A minibinder against an enoyl-CoA hydratase-related protein

The starting design was an 85-residue minibinder that laid its third strand along a strand of the target, an enoyl-CoA hydratase-related protein from Pseudonocardiaceae.

Target sequence: LGGGLQIALGADIRIVSPDAVLSVFEIRWGLIPDMTGTQVLPELVGRERAKELTFTGRKVGGEEAVAIGLASRLDPEPRKVALELAREIAGFNPHAVRAAKRLLDSSGRVPVAEQLAAEQTEIGALIGSDNQREAVSASFANRAPRFQD

Starting design: DDDDNIITIVRPDGEPVEIDIDEVLDDPDALEEVEEILAELGNIGVVPADDEDNGMVRIAILPDSNGIVPIIDLFPDGTVRLSVN

Modelled complex:
């Protein structure tokens, strides 16, 4: 059951229940976090806290996870909340969602000029596209949009 | 658009279970059934085969005392895959 936090760190969004128990417990086995743990954790909680959590292997609960940035939402029914969030995101232009994800994933990891150029390229591909026009049309008509993937 | 909102629950030995996400969210009995299936998967420690494409958006639920991480993958066609780590 080890590595659960590392797997969750690879997700785009994290939700937590009040009874969650999290740990970077690799140190207890004389190991370091693998996968993306040493890259993503400091981006979420800051370098100092990432070190403190990693060095100590201490347990983190659900309220603290939200407070320090490991999760965006605390809820006693996290699966239901996650499904509601997925449905909400599914209602938006999937090309725009994927473009935003690419840009957000690269932010802070590439030179700023490269990031800004990619942003302009992504925006240029979306404006006037069939899905972008559908998003606007559906909004003015007060109806659910129908997107092409 | 209802076809775009399908939840697929990945099983190691059986056919995937496909459910309409709106039906799950609007019907407490359907939601409970999905949660029971996910709990059974977590209790036996089943980890679905790794897919090359995690879809469009991945939402994870941070592990509890059992160490299980439910994973929800949203795909560009609006379908959703439910699995555990």

Binder residues 58 to 62 paired through their backbone with the target around Ile13 and Ile15. The binder's helices and fourth strand met the target helix running from Pro78 to Ala90, while binder Met56 reached target Pro94, Val97 and Arg98. All structures were computed, and each mutation's effect was judged from modelling rather than measured. Every trial altered the binder in the working design, the best so far.

1. With Met56Asp, Ser65Phe and Val69Asn in place, the target was predicted to be engaged far worse than by the starting design. No reliable complex emerged. Met56 had rested against target Pro94 and Val97, and Val69 against target Gly4 and Ala8, so polar replacements probably suited these nonpolar patches poorly.

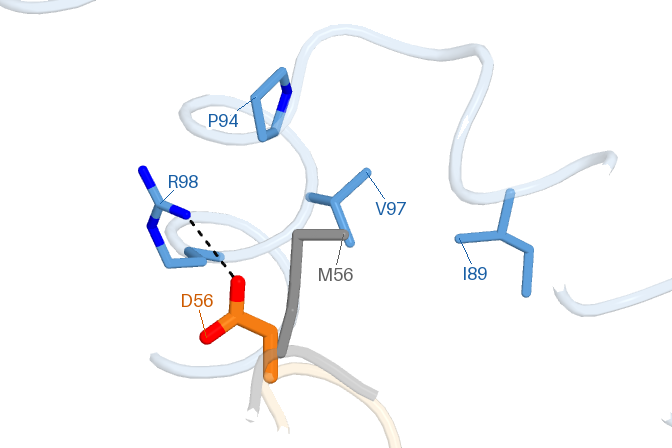
Met56Asp near target Pro94, Val97 and Arg98, with the old side chain gray, the new one orange and target residues blue. These views use one predicted model apiece and draw its polar contacts as dashes; the description keeps to bonds found in a majority of the models.

2. With Leu31Phe, Ser65Ala and Pro70Glu, the binder was expected to bind more avidly, and this became the working design. Phe31 kept the contact with target Lys80, and Ala65 only grazed the target. Glu70 formed a salt bridge with target Arg79, which proline could not offer, a plausible but unisolated source of the gain.

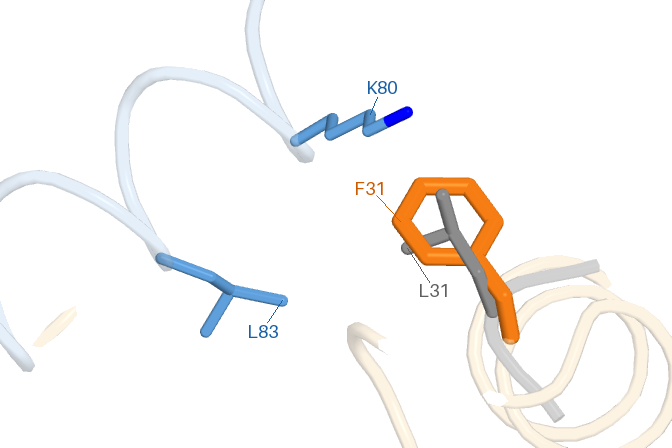
Leu31Phe beside target Lys80 and Leu83.

3. The variant carrying Asp22Phe, Ala60Leu and Ile72Lys showed a large loss of predicted affinity. It found no dependable placement. The mutations removed a salt bridge to target Arg87, enlarged a side chain facing target Ala8, and put a charge where isoleucine had met target Ala82 and Leu83. Any could have been responsible.

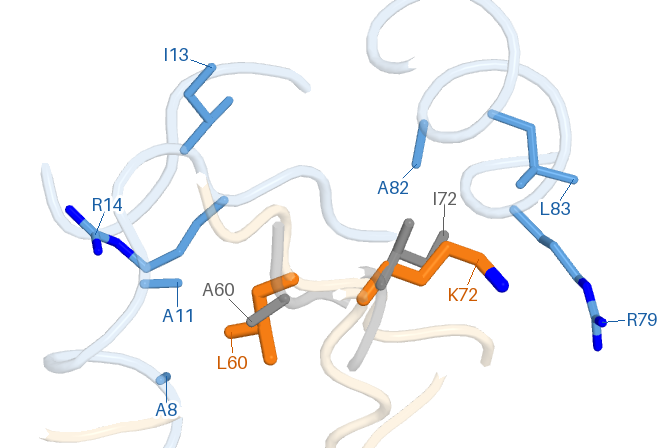
Ala60Leu and Ile72Lys with target Ala8, Ala11, Ala82 and Leu83.

4. Ala60Val and Leu62His strengthened predicted binding and were carried forward. Val60 reached target Ala11 as well as Ala8. His62 kept leucine's contacts with target Arg14, Val16 and Leu22 and added a backbone hydrogen bond with target Ser17. Binder Ala65 also bonded to the backbone of target Asp19, although Pro63 lost its bond to target Val21. Snugger packing and longer strand pairing may both have helped.

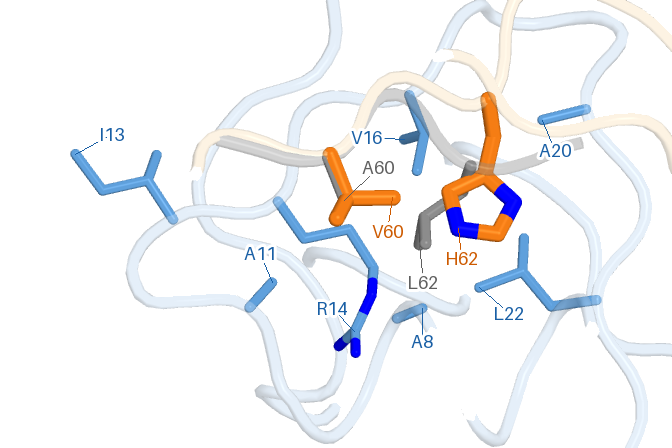
Leu62His and Ala60Val among target Ala8, Ala11, Arg14, Val16 and Leu22.

5. With Glu35Lys and Glu70Arg in place, modelled engagement was far poorer than in the working design. The complex could not be placed with confidence. Both glutamates had formed salt bridges with target Arg79, so reversing their charges presumably turned attraction into repulsion.

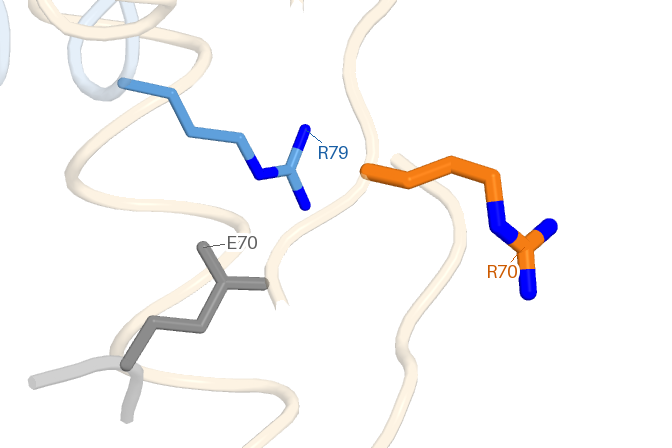
Glu70Arg beside target Arg79, with the variant laid onto the earlier design's pose.

6. With Asn5Ala, Ile61Val and Leu74Lys, the binder was expected to bind far less avidly. Ala5 lost the hydrogen bond to target Arg87, Val61 no longer held target Pro78, Arg79 and Ala82, and Lys74 left target Ala86, Ile89 and Ala90. The binder shifted, and Met56 lost its packing too. A charge on that nonpolar helix face was a likely contributor.

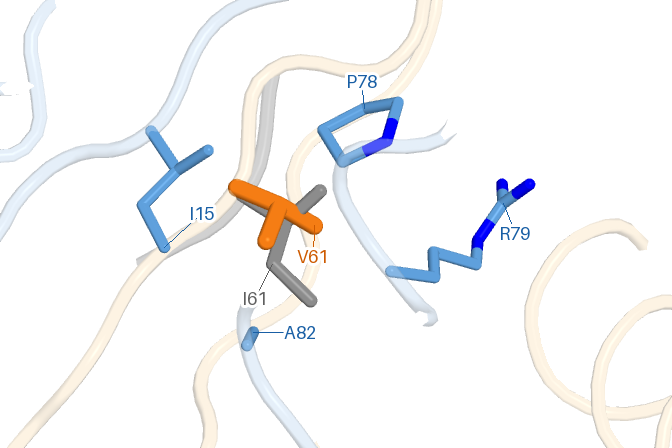
Ile61Val near target Ile15, Pro78, Arg79 and Ala82.

7. The variant with Asp64Phe, Val69Ser and Ile72Leu had about the same predicted affinity and was not kept. Phe64, like the aspartate, merely brushed the target. Ser69 gave up packing against target Gly4 and Ile7, while Leu72 retained target Ala82 and Leu83 and added Ala86. The changes were either minor or offset one another.

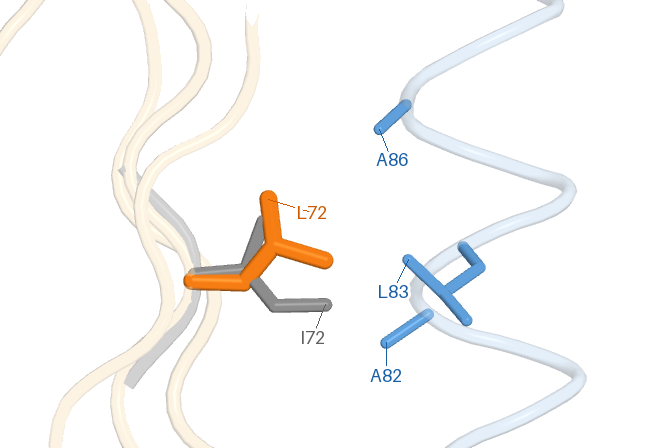
Ile72Leu against target Ala82, Leu83 and Ala86.

8. Ile61Phe and Asn85Tyr greatly weakened predicted binding. No credible arrangement remained. Ile61 had fitted against target Pro78, Arg79 and Ala82, where a ring may have been too bulky. Asn85 had hydrogen-bonded to the backbone of target Gly3, a bond that tyrosine might not reproduce.

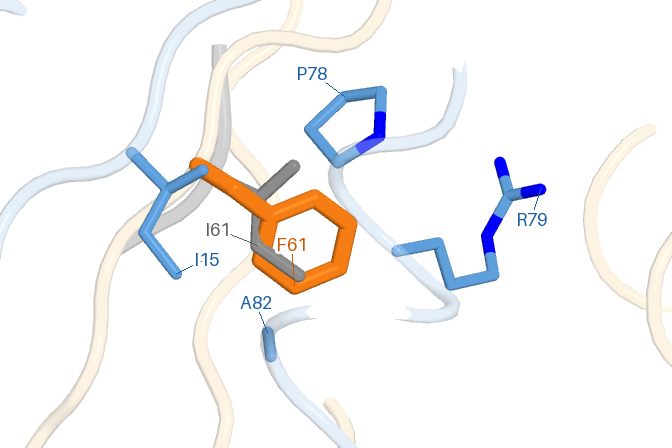
Ile61Phe near target Ile15, Pro78, Arg79 and Ala82.

9. With Asp4Asn, Glu70Asp and Asp77Glu in place, the target was predicted to be engaged far worse. The modelled complex was unreliable. Asp4 had made no lasting contact, but shortening Glu70 may have strained its bridge to target Arg79, and lengthening Asp77 may have increased repulsion from nearby target Asp149.

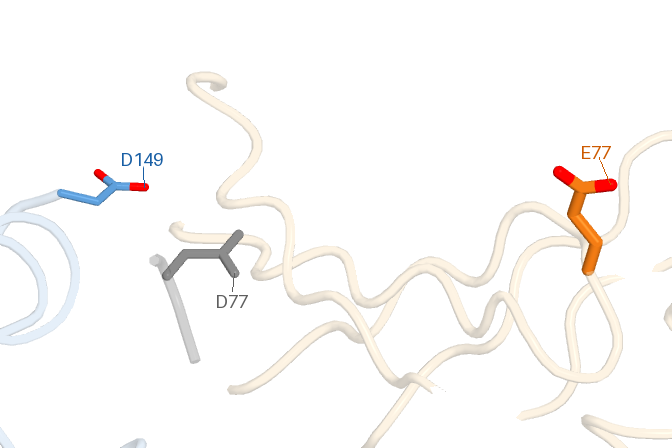
Asp77Glu near target Asp149, with the variant laid onto the earlier design's pose.

10. With Ile21Glu and Asp64Lys, the binder was expected to bind much less avidly. Ile21 had leaned on target Arg87, which Glu21 only skimmed despite its opposite charge. Lys64 remained peripheral, while binder Phe31 and Glu35 lost packing against target Arg79. Position 21 may have needed a nonpolar surface, though its effect was not isolated.

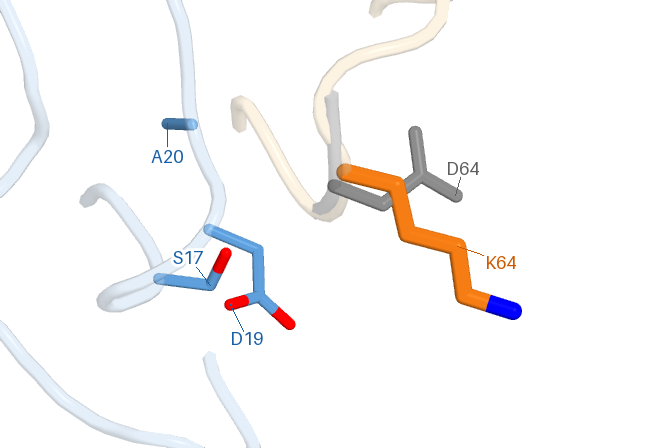
Asp64Lys near target Ser17, Asp19 and Ala20.

11. The variant with Phe31Ile, Leu38Arg and Asn85His showed a steep fall in predicted affinity. Ile31 lost the ring's contacts with target Arg79 and Lys80. Arg38 made no lasting contact, perhaps repelled by Arg79, which leucine had grazed. His85 still met target Ile7 but lost the hydrogen bond to target Gly3.

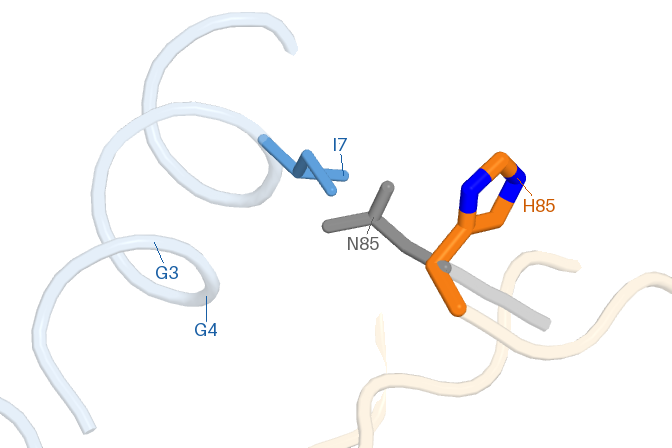
Asn85His beside target Gly3, Gly4 and Ile7.

12. Glu35Asp, Met56Tyr and Ile59Gln sharply weakened predicted binding. No trustworthy complex formed. Ile59 had nestled among target Ile13, Ile15, Leu85 and Ala86, a hydrophobic site probably ill suited to an amide. The shorter acid facing target Arg79 and the ring replacing Met56 could also have contributed.

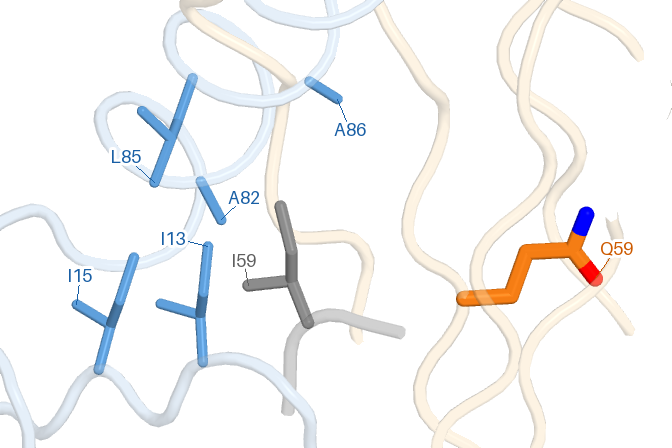
Ile59Gln among target Ile13, Ile15, Leu85 and Ala86, with the variant laid onto the earlier design's pose.

13. With Ile19Leu, Ile72Leu and Leu74Ile in place, the target was predicted to be engaged better, and this became the working design. Leu19 stayed off the interface, while Leu72 and Ile74 met the same target helix residues as their predecessors. Binder Phe31 gained target Leu83 and Leu38 gained target Arg79, but other contacts lapsed. The contacts did not clearly explain the improvement.

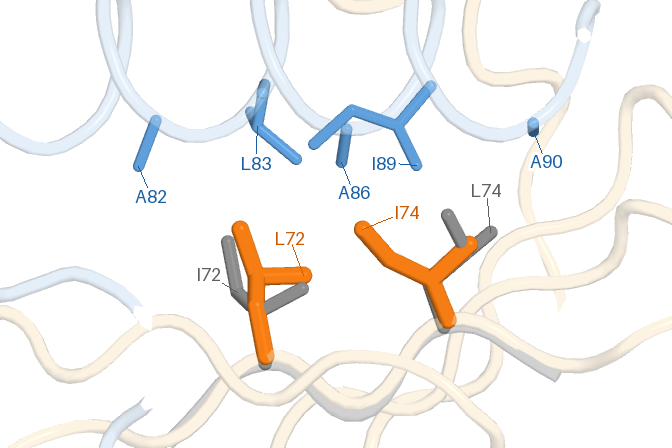
Leu74Ile and Ile72Leu along target Ala82, Leu83, Ala86, Ile89 and Ala90.

14. With Val47Asp and Leu82Ile, the binder was expected to bind much as before, and neither was kept. Position 47 stayed clear of the target, and Ile82 came only into glancing contact with target Leu83, consistent with both lying outside the main interface.

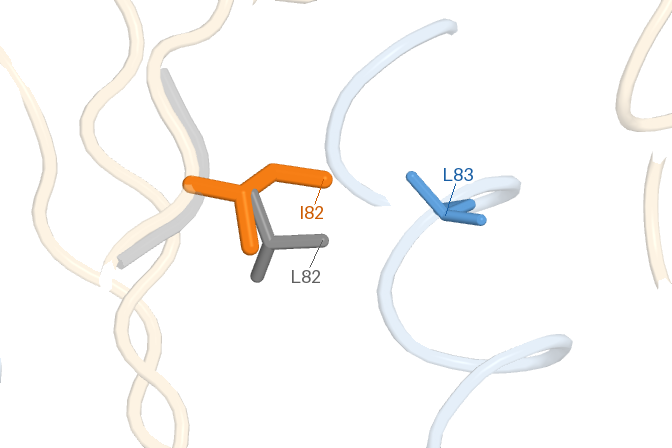
Leu82Ile near target Leu83.

15. The variant with Phe31Asp, Val60Met and Pro63Met suffered a large drop in predicted affinity. Asp31 gained a salt bridge with target Arg79 but lost target Leu83. Met60 kept the strand pairing while trading target Ala11 for Arg14, and Met63 lost the backbone hydrogen bond to target Ser17. The new ion pair apparently could not compensate.

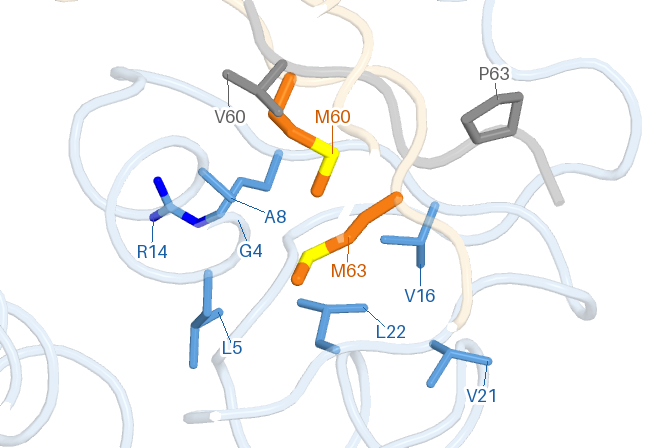
Val60Met and Pro63Met near target Ala8, Arg14, Val16 and Leu22.

16. Val57Phe and Gly67Glu left predicted binding essentially unchanged and were set aside. Phe57 added target Ile13 to valine's contacts with Asp12 and Ile89, but binder Met56 lost its hydrogen bond to target Lys101. Glu67 only brushed the target around Gly3 and Gly4, as glycine had.

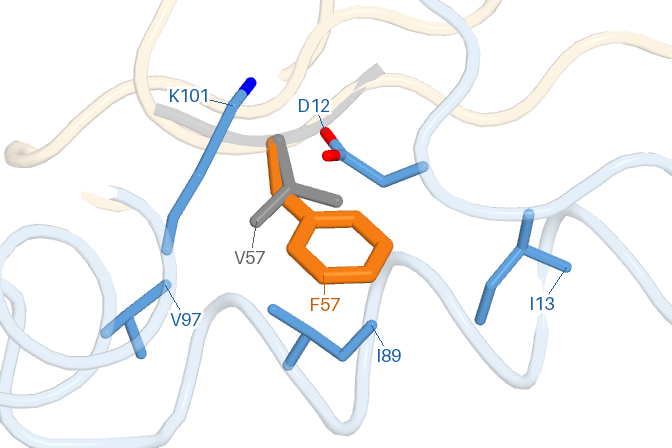
Val57Phe beside target Asp12, Ile13 and Ile89.

17. With Phe31Trp and Val69Ile in place, modelled engagement was about as good as in the working design, which was retained. Trp31 held target Arg79 and Lys80 but not Leu83, which binder Ile7 picked up. Ile69 lost valine's faint contacts with target Gly4 and Gln6. The larger ring brought no evident advantage.

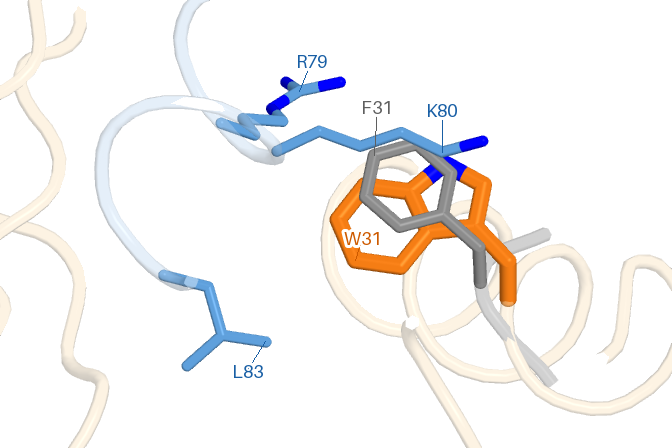
Phe31Trp beside target Arg79, Lys80 and Leu83.

The best design was that of trial 13, carrying Ile19Leu, Leu31Phe, Ala60Val, Leu62His, Ser65Ala, Pro70Glu, Ile72Leu and Leu74Ile. Its interface was modelled confidently, and its predicted binding far exceeded that of the start.

Final design: DDDDNIITIVRPDGEPVELDIDEVLDDPDAFEEVEEILAELGNIGVVPADDEDNGMVRIVIHPDANGIVEILDIFPDGTVRLSVN

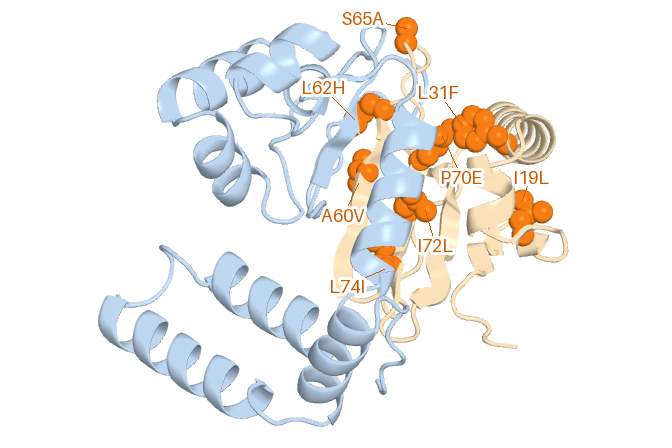
The final complex, with the target pale blue, the binder pale orange and side chains that differ from the start as orange spheres.

Because mutations came in groups, the preferences of single positions remained inferences. The predictions favored a binder strand paired with the target from Asp12 to Ser17, with isoleucine at binder positions 59 and 61, a compact valine at 60, and His62 followed by Pro63. They favored nonpolar side chains against the target's helices: Ile21, Met56, Leu72, Ile74 and an aromatic ring at 31. They also favored acids facing the target's arginines, with full-length glutamates at 35 and 70 for Arg79 and Asp22 for Arg87.

Variants fared poorly in the predictions when they put charged or polar groups at those nonpolar sites, enlarged positions 60 or 61 further, shortened the two glutamates, or brought positive charge near target Arg79. Binder positions 47, 57, 67 and 82 appeared more tolerant.